Side-chain swaps in a minibinder directed at a YaeQ family protein

The target was a YaeQ family protein from a Myxococcales bacterium, with the sequence: MARPPLILSFDIEISDVDLGYYESVGFRVAQHPSETDRRLIMRVIAWCLHASEGIQMAKGGLSNGEQPALHKEDPSGKMITWIDVGMPEGARLHRASKHADQVVVYSYGRTGPWLSKLRKERIHNAEMIKVFTVPQEALDTLAELLERRNQWSLLRQDDELLVTLTNQNVSFPVTALALVTS

The starting minibinder had the sequence: RKFLDFTAEIKFKGKWYEEDIRINLSRYPENSVYAFEFEVQDEDDPDDGANYVGAFYVSDIESGNYKAEELPEVPDGFPAISSEDVRLFLK

The predicted pose of the binder on its target:
Amino acid sequence: MARPPLILSFDIEISDVDLGYYESVGFRVAQHPSETDRRLIMRVIAWCLHASEGIQMAKGGLSNGEQPALHKEDPSGKMITWIDVGMPEGARLHRASKHADQVVVYSYGRTGPWLSKLRKERIHNAEMIKVFTVPQEALDTLAELLERRNQWSLLRQDDELLVTLTNQNVSFPVTALALVTS
Amino acid sequence: RKFLDFTAEIKFKGKWYEEDIRINLSRYPENSVYAFEFEVQDEDDPDDGANYVGAFYVSDIESGNYKAEELPEVPDGFPAISSEDVRLFLK
Repeated sequence: MARPPLILSFDIEISDVDLGYYESVGFRVAQHPSETDRRLIMRVIAWCLHASEGIQMAKGGLSNGEQPALHKEDPSGKMITWIDVGMPEGARLHRASKHADQVVVYSYGRTGPWLSKLRKERIHNAEMIKVFTVPQEALDTLAELLERRNQWSLLRQDDELLVTLTNQNVSFPVTALALVTS
Repeated sequence: RKFLDFTAEIKFKGKWYEEDIRINLSRYPENSVYAFEFEVQDEDDPDDGANYVGAFYVSDIESGNYKAEELPEVPDGFPAISSEDVRLFLK
């Protein structure tokens, strides 16, 4: 028997200086029983960083099989952007890269072993896949502060994020990692 | 905010690993499930490791009658841990 997801609401004032995108957004997100607080936070942050593109979250809050964590499709249903959160396997990235115009991965934790494994595999257009990481400690700090209703201010400048809550803030970089090394 | 501290032990390739975990219970109803990540690495292959996802009923964690929840569906890249391979110890 499936467990119901937890529902969180977010009201976020986005100030993305790097993209010139400034919007106040409100949305609700489902957290699946199998989704950790870290992954939820990363998924929300990834959404904010791609909000100017019209990115959408996967229904039910999980990525599986043929569905990314976040996606954008054109009106005909063609996948334009595929965003995964975590450490997807090479076969999944290979399929995503053949299916979508842009493939992005947001990860955290100890990414070295995962990237080392991917570099040994055949992945379609691997040089075009963008990989970003966020310090796990920052995600854990934000996770401890999660409520049912969250009000954030999110500033991005020079790939540094500042998330401001009612009584504190959390600052951390978004770091690009190379999937293909020379 | 309401926090709970415990030690999680996970069995990976015949060996037990442990990690101290703190969870924020403020938004978790008693009948809800809490998912957590636990990183392990193969002693014999430094490139072979996993971030496992374990899950428990909040009520089981607080009462000390915990056992791992079976997770039929998990996020890509986060393998589920078998209930036989997880133990929790409240602090």

All complexes described here were modelled, and the binding outcomes drawn from them are predictions rather than measurements.

The first mutant combined A to H at position 35, in the binder's third strand, with E to T at loop position 73. A35 had rested against target S34 and T36, while E73 had made a backbone hydrogen bond to S34 and touched target L62. According to the prediction, the mutant bound far worse than the starting design, which remained the parent sequence. It could not be placed reliably on the target, so no new contacts could be assigned and neither swap could be singled out.

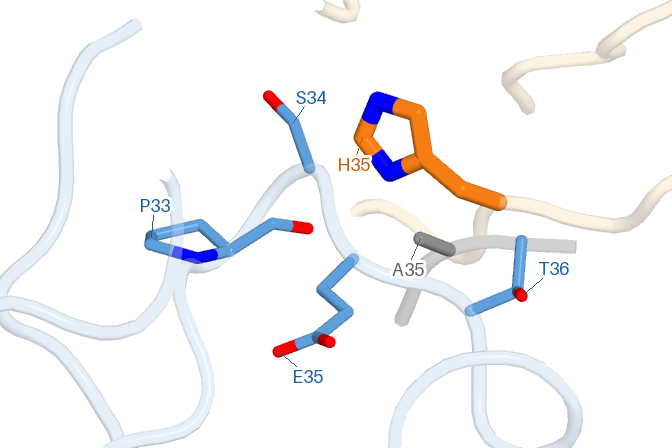
A to H at binder position 35, with the old side chain in gray, the new one in orange, and target P33, S34, E35 and T36 in blue. Dashes in these pictures mark polar contacts in a single prediction; some don't hold up in repeat predictions, and the text doesn't count them.

The second mutant carried E to T at position 37, where the glutamate had hydrogen-bonded to target T36 and Y108 and formed a salt bridge with target R38. It was expected to lose much of its affinity. Threonine made only a backbone hydrogen bond to R38, which suggested that both the reach and the negative charge of glutamate were useful here.

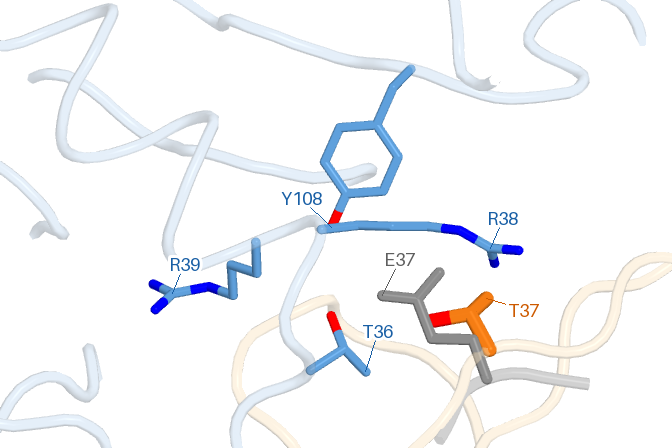
E to T at binder position 37, with target T36, R38, R39 and Y108.

The next swap was A to F at position 35, replacing the methyl group that lay against target S34 and T36. The computed outcome was a large regression from the parent sequence. No reliable binding arrangement emerged, plausibly because an aromatic ring did not fit where the strand ran so close to the target.

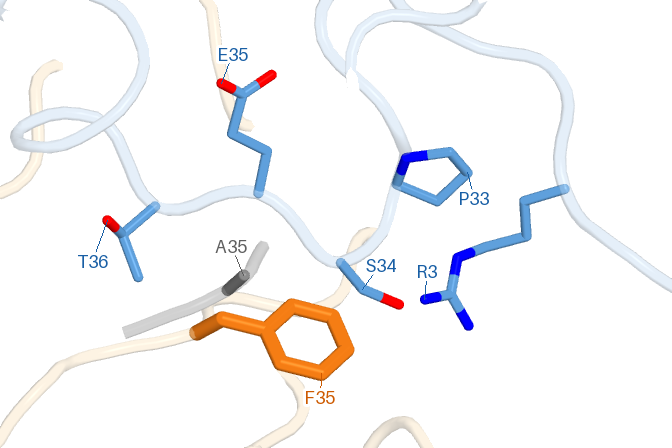
A to F at binder position 35, with target R3 and P33 through T36.

The swap of E to V at position 69 replaced a loop glutamate that had formed a salt bridge with target R3. With this change, the binder was predicted to bind far more tightly, and the mutant became the parent sequence. V69 made no lasting contact with the target. Elsewhere, binder Y28 gained a hydrogen bond to target Q31, and binder D76 lost its salt bridge with target R92. These contacts did not readily explain so large a gain.

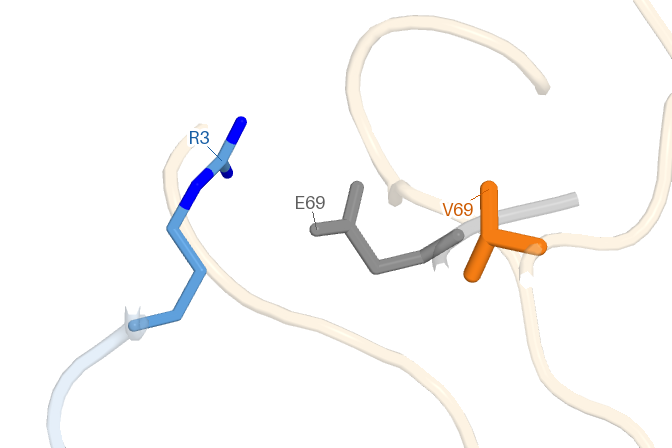
E to V at binder position 69, with target R3.

On this background, E to R at position 39 reversed the charge of a third-strand residue that had hydrogen-bonded to the backbone of target R110. The prediction had this mutant binding about as well as the parent sequence, which was retained. The arginine lay against target M87 and Y108 and hydrogen-bonded to Q136, but it also approached the target's positively charged R38. The new contacts may have roughly offset that repulsion and the lost bond.

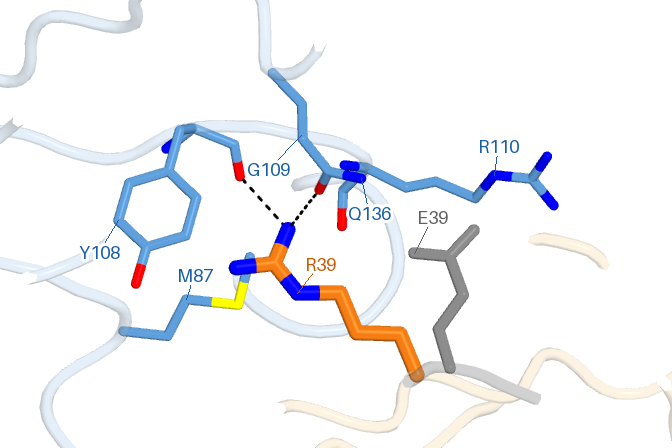
E to R at binder position 39, with target M87, Y108, G109, R110 and Q136.

In the fourth strand, N to I at position 51 altered a residue that had touched target M87. The mutant was expected to lose affinity. Isoleucine still met M87, and binder P75 and D76 gained contacts, but binder Y28 lost its hydrogen bond to target Q31. A more hydrophobic partner for the methionine apparently brought no net benefit, although the cause of the loss was unclear.

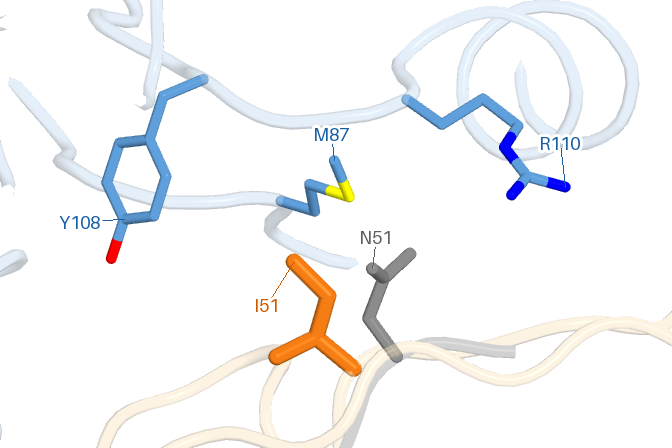
N to I at binder position 51, with target M87, Y108 and R110.

The next mutant paired N to R at position 31 with E to K at position 39. N31 had made a backbone hydrogen bond to target R3, and E39 had bonded to the backbone of target R110. The modelled result was a large step back from the parent sequence. Both bonds disappeared. Binder R31 formed a salt bridge with target D37, while binder K39 lay against target M87 and Y108, near the like charge of R38. The earlier tolerance of arginine at position 39 cast some suspicion on position 31, but lysine lacked arginine's bond to target Q136, and either swap could have contributed.

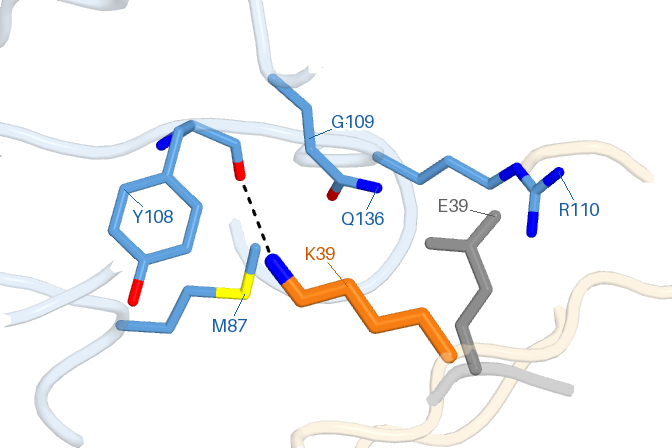
E to K at binder position 39, with target M87, Y108, G109, R110 and Q136.

The swap of Y to L at position 57 removed a fourth-strand aromatic ring that had rested against target R3. For this mutant, looser binding was predicted. Leucine still contacted R3, but its branched side chain was probably a poorer partner for arginine than a flat ring, which can offer stacking and cation–π interactions.

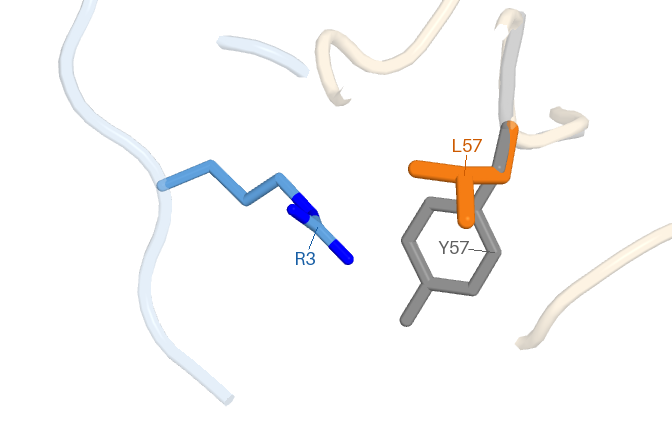
Y to L at binder position 57, with target R3.

Another mutant carried A to Y at position 35, the alanine beside target S34 and T36. According to the prediction, it bound far worse than the parent sequence. Tyrosine met target P33 and S34 instead, and binder R27, Y28 and P29 lost their packing against target L8, D37 and L6, respectively. The ring seemed to have displaced the binder, in keeping with the poor showing of the histidine and phenylalanine mutants at this position.

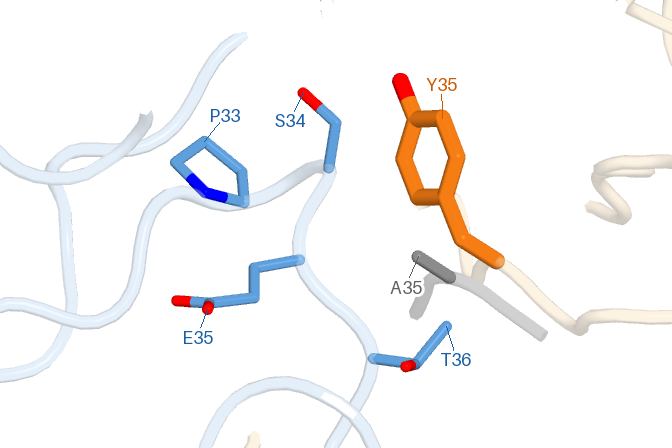
A to Y at binder position 35, with target P33, S34, E35 and T36.

With Y to E at position 57, an acidic side chain replaced the ring that lay against target R3. This mutant was expected to lose a great deal of affinity. Despite its complementary charge, glutamate formed no stable contact with the target, and binder Y28 lost its bond to target Q31 and its packing against D37. At this position, R3 appeared to need a surface to lie on more than an opposite charge.

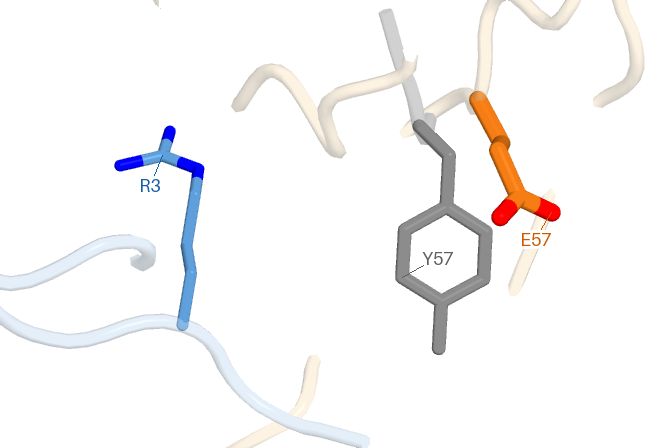
Y to E at binder position 57, with target R3.

The swap of Y to A at position 57 reduced the same partner of target R3 to a methyl group. The computed outcome was a large regression. Alanine made no persistent target contact, and although binder Y28 now touched R3, binder V33 no longer did, and binder P29 left target L6. Taken together, the swaps at position 57 suggested that leucine preserved part of tyrosine's contribution, whereas glutamate and alanine preserved little.

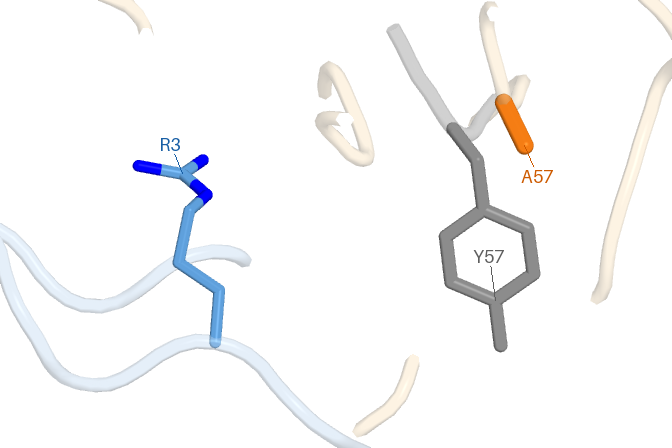
Y to A at binder position 57, with target R3.

A double mutant joined Y to L at position 57 with F to Y at loop position 78. Y57 had contacted target R3, and F78 had sat against target G86, M87 and Y108. With these swaps, the binder was predicted to hold the target more loosely. L57 only grazed R3, while Y78 kept G86 and Y108 but lost M87. Since the leucine swap alone had also been unfavorable, the added hydroxyl evidently did not rescue it, but could not be shown to do harm.

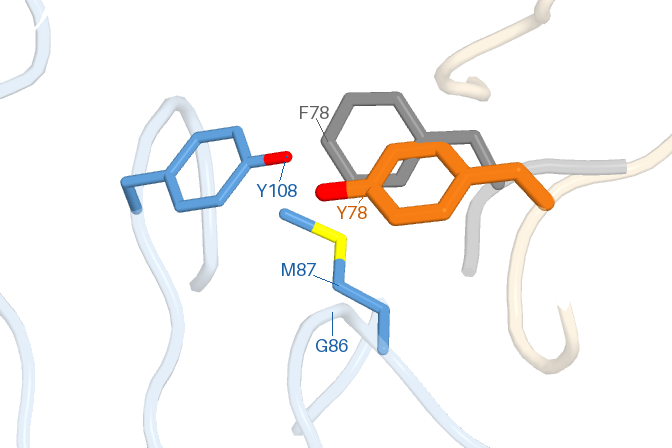
F to Y at binder position 78, with target G86, M87 and Y108.

The following mutant combined F to Y at position 3, in the first strand, with D to N at loop position 76. F3 had touched target E144. D76 had formed a salt bridge with target R39, bonded to the backbone of target V85, and lain against target R92 and the like-charged D84. The prediction had the mutant binding worse than the parent sequence. Y3 had no regular partner on the target, and N76 kept only the contact with R92. Removing the charge may have cost more in attraction than it saved in repulsion, but the effects of the swaps could not be separated.

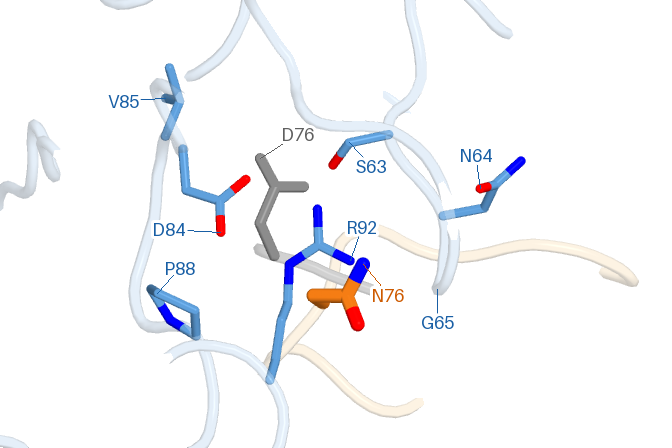
D to N at binder position 76, with target residues including S63, N64, D84, V85 and R92.

The swap of F to E at position 78 put a carboxylate where the ring had met target G86, M87 and Y108. A loss of affinity was expected for this mutant. Glutamate merely brushed G86 and Y108 and no longer reached M87, probably because a charged group was poorly suited to this largely nonpolar patch.

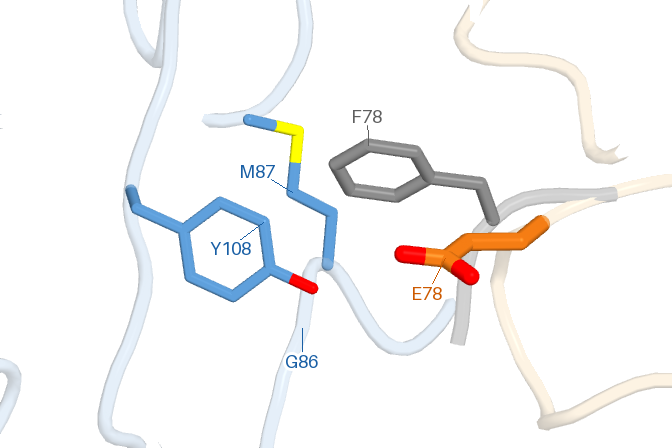
F to E at binder position 78, with target G86, M87 and Y108.

Next, F to M at position 36 was combined with P to K at position 72. F36, in the third strand, had been in marginal contact with target T36, and P72, in a loop, had made a backbone hydrogen bond to target S34. The computed result was an improvement, and both swaps were carried into the parent sequence. M36 remained at the fringe of T36, and K72 had no consistent target contact. Binder P75 gained contact with S34 and binder D76 regained its salt bridge with target R92, while binder F78 lost target M87. The benefit may have been indirect, through a resettling of the loop, but the same gains had appeared in the unfavorable mutant at position 51, and neither swap could be credited alone.

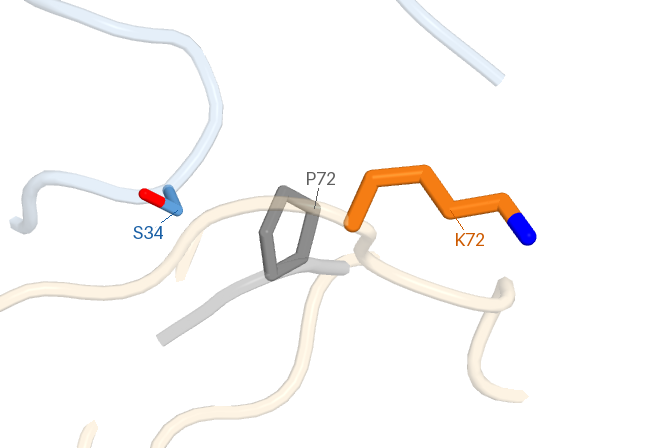
P to K at binder position 72, with target S34.

The swap of N to V at position 31 changed the loop residue whose backbone had hydrogen-bonded to target R3. For this mutant, binding was predicted to be looser than for the new parent sequence. Valine made no sustained target contact, binder R27 lost target L8, and binder Y28 lost its hydrogen bond and packing with target D37. A β-branched residue may have disfavored a loop shape that asparagine allowed.

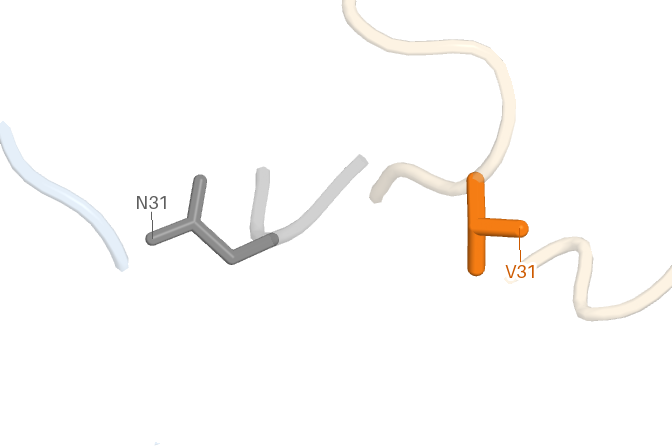
N to V at binder position 31, with the old binder laid onto the new pose and no target residue near enough to draw.

The best design overall carried E to V at position 69, F to M at position 36 and P to K at position 72. Its interface was modelled with confidence, and it was predicted to bind far better than the starting design.

Its sequence was: RKFLDFTAEIKFKGKWYEEDIRINLSRYPENSVYAMEFEVQDEDDPDDGANYVGAFYVSDIESGNYKAVELKEVPDGFPAISSEDVRLFLK

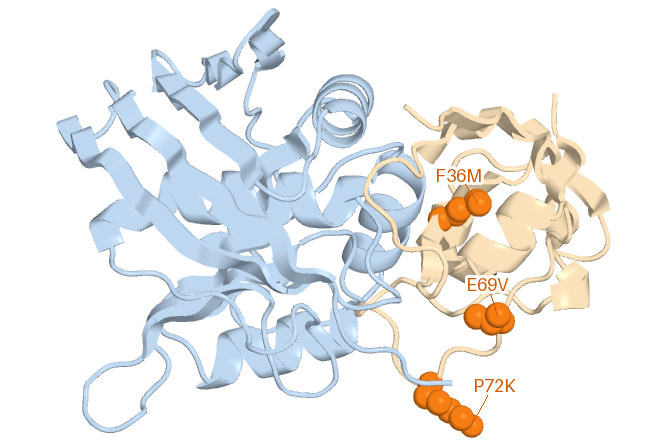
The whole final complex, with the target in pale blue, the binder in pale orange and the side chains that differ from the start as orange spheres.

Overall, the predictions favored a binder whose third strand lay close against target S34 to T36, with a small alanine at position 35 and a glutamate at position 37 to reach target T36, R38 and Y108. They also favored tyrosine at position 57 against target R3, an aromatic ring at position 78 near target G86, and asparagine at positions 31 and 51. Support for aspartate at position 76 was less direct. Binder R27, Y28 and P29 were never swapped, but their contacts with target L6, L8, Q31 and D37 eroded in several unfavorable mutants and appeared worth preserving.

The predicted gains came from the margins of the interface, with valine at position 69 and with methionine 36 and lysine 72 together, while position 39 accepted either glutamate or arginine. The predictions argued against bulky rings at position 35, a short neutral residue at position 37, loss of the ring at position 57 and an acidic side chain at position 78.